# Replacements in a minibinder against an Enterobacterales gene expression modulator

The target is a gene expression modulator from Enterobacterales.

Target sequence: MQYARTMTKKDWLYILRQLRHKESLEKIIDKKNYELSDAELAVFWGAADHRLAELITGTLYDHVPVEIWRHVR

Starting binder sequence: QEERIAEIIREFLEEVRSGRGGRISEEALAALIALGRERFPSDSGSERSEDFRMFMRIARRIYRRLLAEEEEQ

Predicted complex (target, then binder):
Amino acid sequence: MQYARTMTKKDWLYILRQLRHKESLEKIIDKKNYELSDAELAVFWGAADHRLAELITGTLYDHVPVEIWRHVR
Amino acid sequence: QEERIAEIIREFLEEVRSGRGGRISEEALAALIALGRERFPSDSGSERSEDFRMFMRIARRIYRRLLAEEEEQ
């Protein structure tokens, strides 16, 4: 018997929104790159990039507009 | 090195796109992550972070742009 626990993009974003600095976020991304499975990391990356865009622009988004992605490194 | 990494990523994603017809979502990203772990080993002490981190950074950038293009249509 196993229980399934799946982190969604929304779940990760909620956690990542507690980070207020780009440097803190990037340290967490580096750590997760080593900790998460390939599938989990794919979900995490979506949330991490969303939060990075928010920190760079100083704006919270429900959905990051296409033009904003040019500002995320 | 960065140019070479970017080319590897673009070739992989192009192959996935032509074979799957626009399913370059979480599955394609997980496969790309697996490719990066295979091509750029992450556990060798001082080297583990540079090539692997560069691959992961470039992969996220390219993937974000492709996702944005899919949403635009």

All structures and binding outcomes here are computed rather than measured.

## F to Y at position 52

Compared with the starting design, this candidate is predicted to bind better, and it becomes the incumbent. F52, in binder helix 3, rests against target N33 and Y34. Tyrosine keeps the ring and adds a hydroxyl, and its new hydrogen bond to the N33 backbone plausibly explains the gain. Binder M56 also reaches target L41.

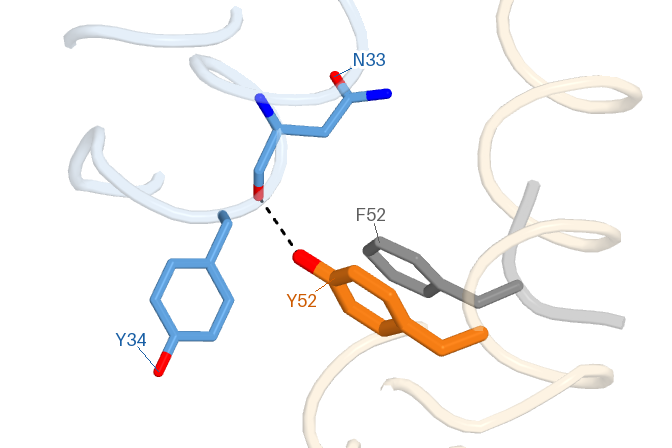
F to Y at position 52 beside target N33 and Y34, with the old side chain gray, the new one orange and target residues blue. The close-ups each come from a single predicted structure, whose polar contacts are dashed; the description keeps to bonds found in a majority of the models.

## R to V at position 37

With this replacement, binding is expected to fall sharply. R37, in binder helix 2, hydrogen-bonds to the backbone of target N33 and L36 and forms a salt bridge with target D38. The candidate cannot be placed reliably on the target, probably because a short, nonpolar side chain supplies neither interaction. R37 stays.

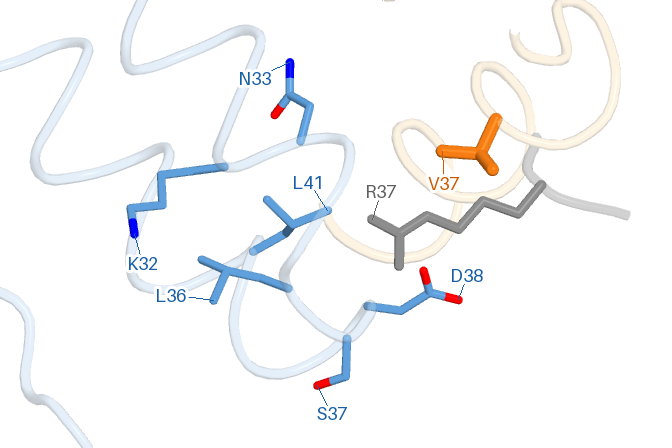
R to V at position 37, with target K32, N33, L36, S37, D38 and L41.

## I to Y at position 33, M to N at 56, Y to D at 63

In the prediction, this candidate binds far less strongly than the incumbent and is dropped. Binder I33 lies against target D38, L41, A42 and W45, and binder M56 against target N33, L41 and W45; binder Y63 only grazes target D49. No dependable complex emerges. Added bulk and polarity may spoil the packing around W45, but the individual effects cannot be separated.

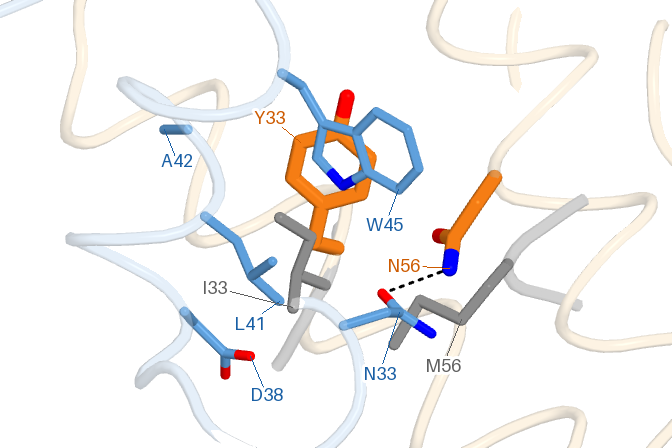
I to Y at position 33 and M to N at 56, with target N33, D38, L41, A42 and W45.

## S to P at position 42, E to L at 47, R to E at 65

These replacements make a tighter predicted binder, and all three are carried forward. In the binder loop, S42 hardly reaches target Y34, whereas P42 sits against it. Positions 47 and 65 have no lasting target contact before or after. Binder R53 gains packing with Y34 and binder R60 a salt bridge to target E26, while binder M56 leaves target L41. Proline suits aromatic neighbors, though the credit belongs to the group.

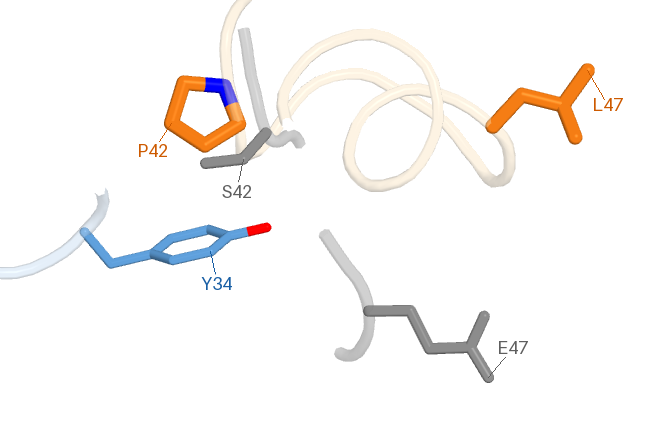
S to P at position 42 and E to L at 47, with target Y34.

## P to A at position 42

Set against the incumbent, this candidate's predicted binding is worse, so P42 stays. Alanine still touches target Y34, although binder A68 loses target W69. The local contacts do not explain the decline; perhaps proline usefully stiffens the loop.

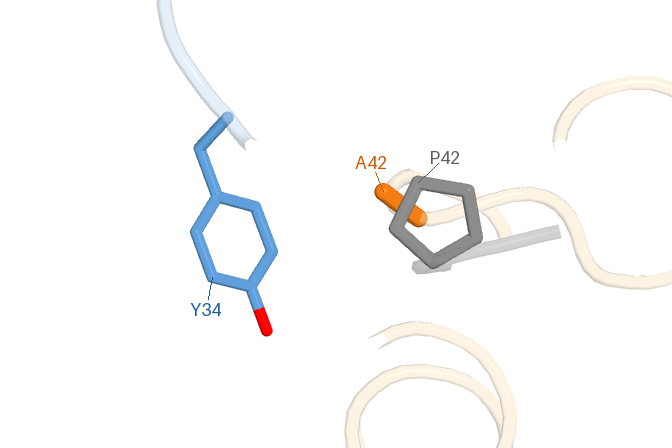
P to A at position 42, with target Y34.

## L to K at position 29, I to V at 33, A to E at 68

Binding is expected to drop far below the incumbent's, and the candidate is discarded. Binder K29 keeps leucine's contacts with target A42 and W45 and adds a hydrogen bond to the A42 backbone. Binder E68 adds one to target W69. However, the smaller V33 loses A42, binder R53 loses packing with target Y34, and binder R60 loses target E26 and I29. Binder R61 also approaches the like-charged target R73. These costs apparently outweigh the new bonds.

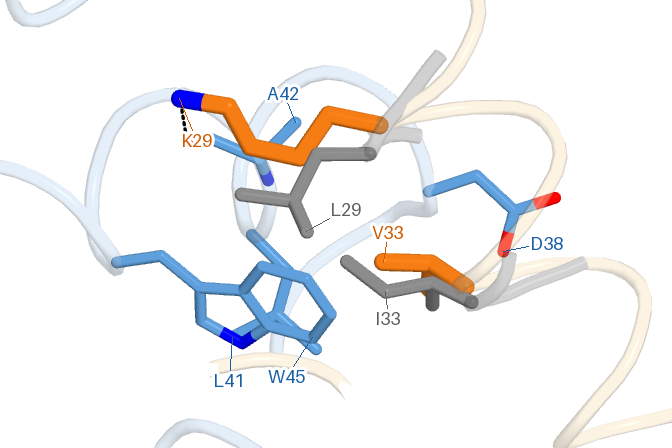
I to V at position 33 and L to K at 29, with target D38, L41, A42 and W45.

## R to D at position 53

This candidate is modelled to bind more strongly and becomes the incumbent. Both side chains touch and hydrogen-bond to target Y34. The difference appears in the binder loop, where R48 now meets target Y34 and D30, forming a salt bridge with the latter. Reversing the charge at 53 may let R48 settle there.

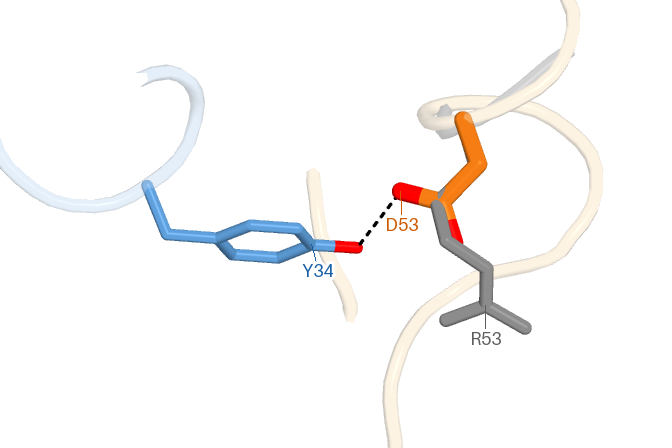
R to D at position 53, with target Y34.

## L to E at position 67

Introducing glutamate gives a weaker predicted binder, so leucine stays. L67, in binder helix 3, leans on target W69, while E67 has no steady partner. The lost contact need not be the cause, since the added charge could itself be unfavorable.

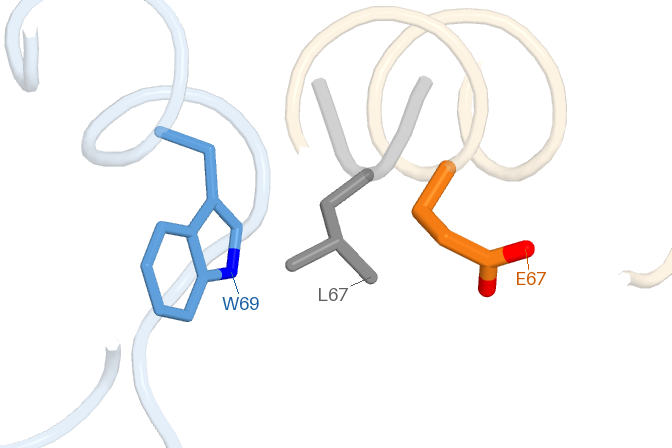
L to E at position 67, with target W69.

## R to K at position 37, R to K at 48, R to T at 64

Computed binding is judged worse than the incumbent's, and the arginines remain. Binder K37 keeps the bonds to target D38 and L36 but loses the N33 backbone. Binder K48 gives up the salt bridge to target D30. Binder R64 pairs with target D49 and reaches W69, V72 and the R73 backbone, whereas T64 merely touches D49. Binder R60 also loses target E26. Arginine's length and multiple hydrogen-bond donors probably matter, though no position is isolated.

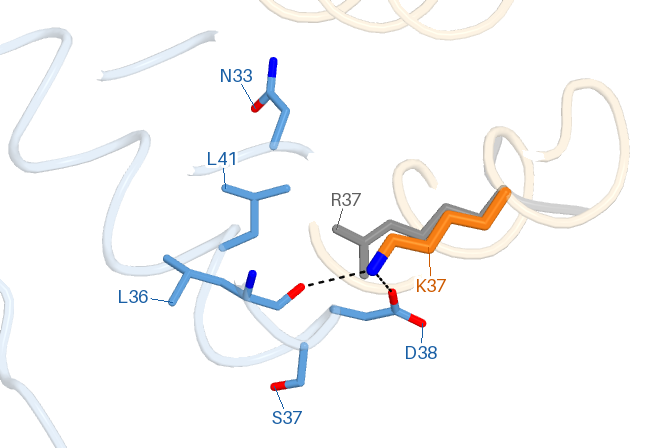
R to K at position 37, with target N33, L36, S37, D38 and L41.

## A to I at position 68

With isoleucine here, binding is expected to stay about level, and the incumbent stands. Either side chain contacts target W69, but neighboring binder L67 now loses that contact. The larger residue may simply redistribute the packing.

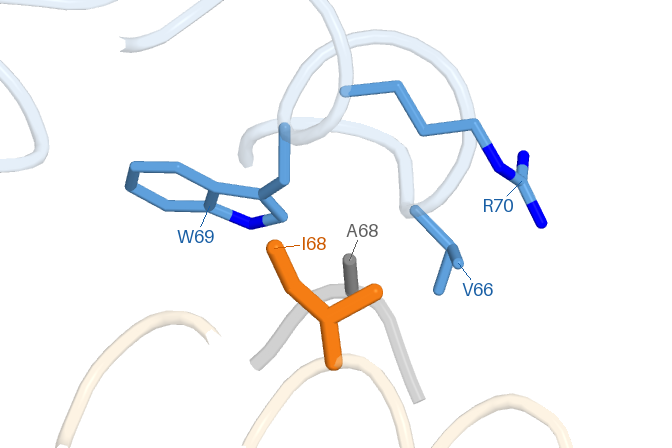
A to I at position 68, with target V66, W69 and R70.

## L to I at position 29, Y to S at 52, M to Q at 56, A to F at 68

This candidate is predicted to bind far less strongly and is set aside. Without a reliable placement, its contacts are unknown. Binder S52 lacks the ring that covers target N33 and Y34, and binder Q56 puts a polar group where methionine meets target W45. Either could hurt, as could the altered shapes at 29 and 68.

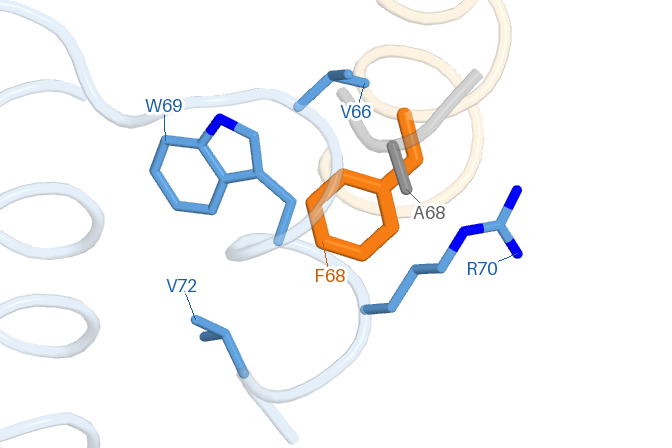
A to F at position 68, with target V66, W69, R70 and V72.

## S to R at position 18, E to Q at 26, Y to A at 63, A to I at 68

Together these yield a tighter predicted binder, the new incumbent. On the binder, position 18 still lacks a steady contact, 26 still skims target A42 and V43, 63 loses a faint contact with target D49, and 68 remains against target W69.

Elsewhere, binder R60 gains packing with D49, binder E71 a hydrogen bond to target H63, and binder E72 contact with target V66. Binder L29 and L67 lose their packing. Better seating of helix 3 may explain the gain. I68 alone made little difference, so the other replacements or the combination probably matter.

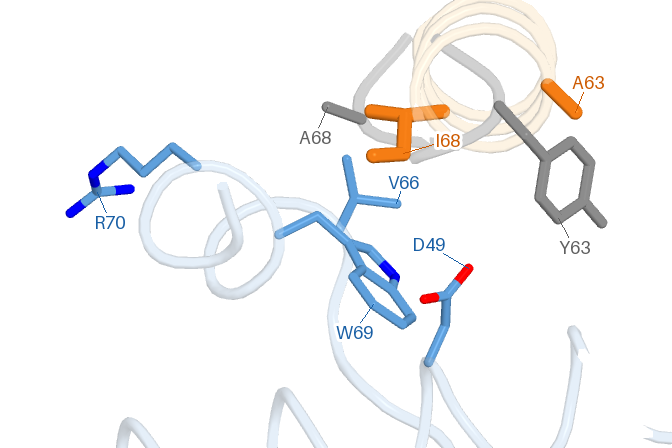
A to I at position 68 and Y to A at 63, with target D49, V66, W69 and R70.

## A to S at position 34, S to A at 49, E to A at 71

Predicted binding is roughly equivalent to that of the incumbent, which is kept. Binder position 34 only brushes target D38 either way. Binder A49 loses a backbone hydrogen bond with target Y34, and binder A71 loses the bond to target H63 and most contact with V66. These bonds seem to contribute little, perhaps because water can replace them.

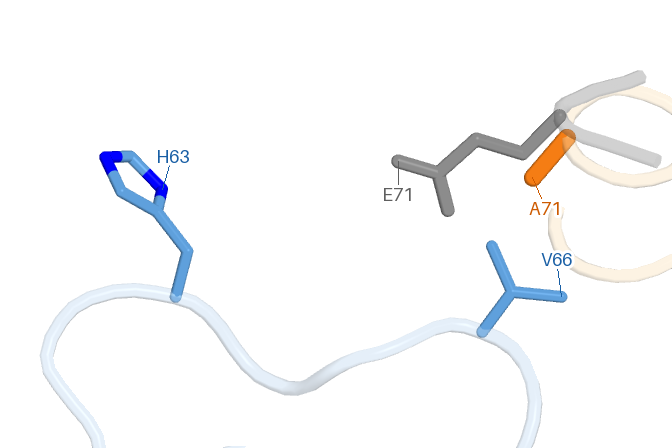
E to A at position 71, with target H63 and V66.

## S to A at position 49

With this replacement alone, binding is again expected to hold about level, and binder S49 stays. Its backbone hydrogen bond with target Y34 fades to a glancing contact, which supports the inference that this bond is dispensable.

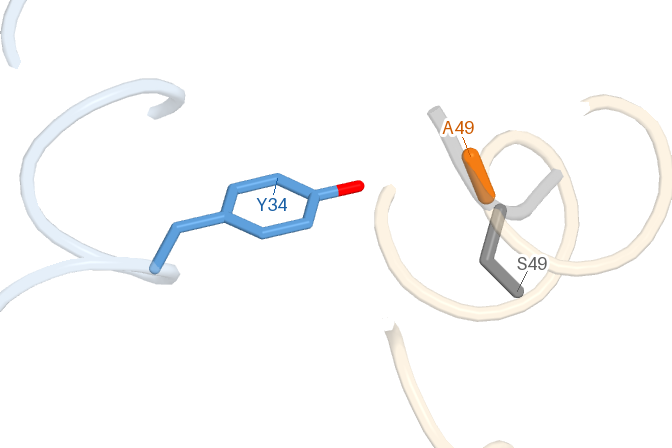
S to A at position 49, with target Y34.

## Q to V at position 26, S to D at 49, M to T at 56, I to Y at 68

As modelled, this candidate binds far less strongly and is rejected. Binder V26 meets target A42, binder T56 hydrogen-bonds to target N33, and binder Y68 bonds to target D49 and the W45 backbone. Meanwhile, binder position 49 loses its bond with target Y34, and binder A30, R60 and E71 lose interactions with target D38, D49 and H63, respectively. The new contacts may come at the price of a poorer overall fit.

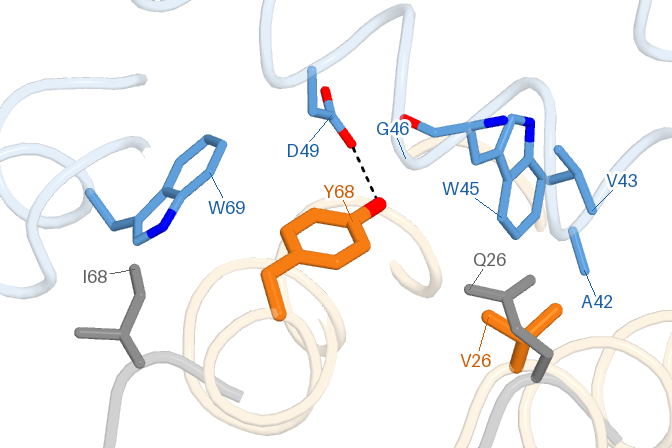
I to Y at position 68 and Q to V at 26, with the old binder laid onto the new pose, beside target A42, V43, W45, G46, D49 and W69.

## R to Y at position 60, R to H at 64, E to Q at 72

These replacements produce a much weaker predicted binder and are not kept. Binder Y60 and H64 hydrogen-bond to target D49, but both arginine salt bridges vanish, along with contacts to target I29, V72 and R73. Binder position 72 shifts from target V66 to R70. Losing positive charge around D49 is a likely cause, though not an isolated one.

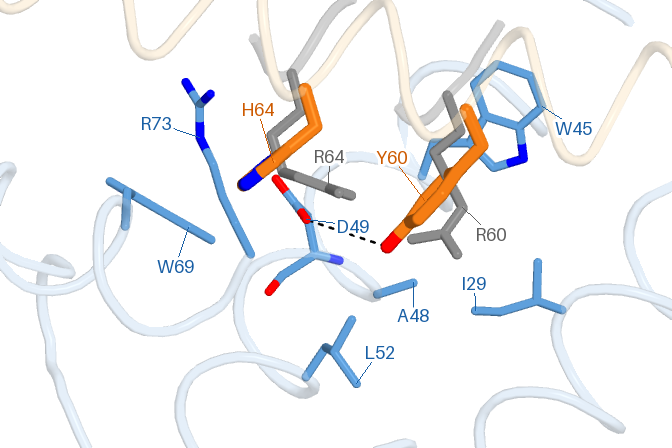
R to Y at position 60 and R to H at 64, with target residues including I29, W45, D49, W69 and R73.

## I to V at position 33, A to G at 34, Y to E at 52, R to S at 60

Against the incumbent, predicted binding is far worse, so nothing carries forward. No trustworthy complex results. The replacements shrink a side chain facing target A42, remove the ring beside target Y34 and take a charged partner from target D49. Glycine may also loosen binder helix 2. Any of these could contribute.

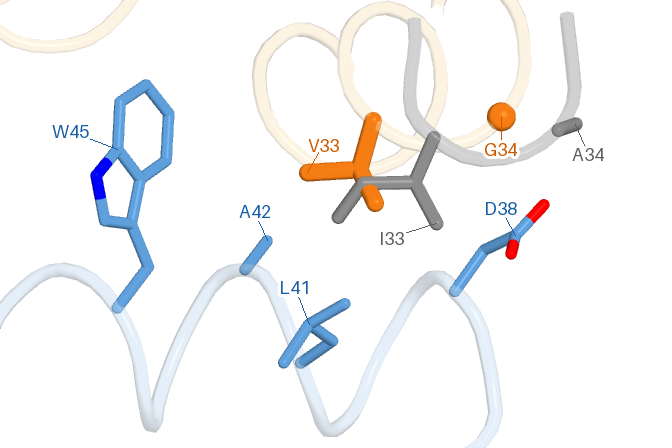
I to V at position 33 and A to G at 34, with target D38, L41, A42 and W45.

## L to E at position 67, now beside I68

Binding is again expected to decrease, and binder L67 stays. This time neither side chain steadily contacts the target. Binder E71 loses its bond to target H63, while binder L29 regains target A42 and W45. Direct contacts do not explain the result; in both candidates with E67, extra negative charge may unsettle the already acidic end of helix 3.

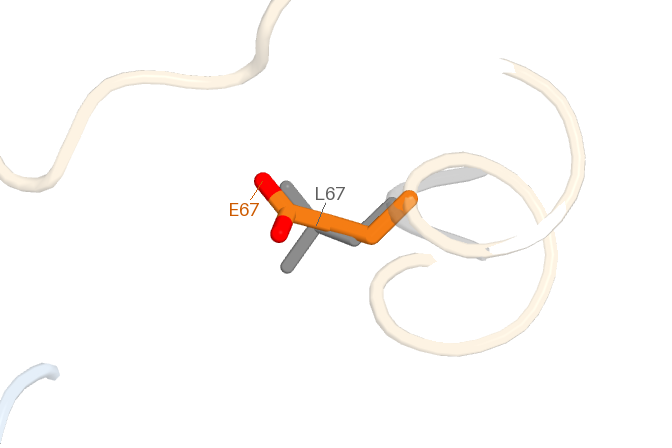
L to E at position 67, with no target residue close enough to draw.

## The final design and what the target wants

The best design is the candidate that introduces R18, Q26, A63 and I68, and it also carries P42, L47, Y52, D53 and E65. It is predicted to bind far better than the start, with a confidently modelled interface.

Final binder sequence: QEERIAEIIREFLEEVRRGRGGRISQEALAALIALGRERFPPDSGSLRSEDYDMFMRIARRIARELLIEEEEQ

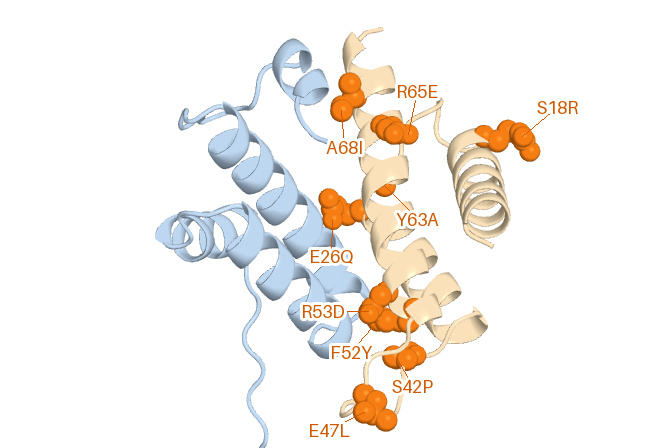
The final complex, with the target pale blue, the binder pale orange and side chains that differ from the start as orange spheres.

The predictions favor arginine at binder position 37, facing target D38 and nearby backbone. Around target N33 and Y34, they favor tyrosine at binder position 52, proline at 42 and aspartate at 53. Single replacements support each choice.

Grouped replacements suggest, less directly, keeping binder R60 and R64 against target D49, and hydrophobic I33 and M56 against target W45. Either alanine or isoleucine suits binder position 68, beside target W69.

The predictions disfavor glutamate at binder position 67, and combinations that replace the salt-bridging arginines or change the size or polarity of the hydrophobic side chains around target W45. Extra hydrogen bonds do not rescue those combinations in the models.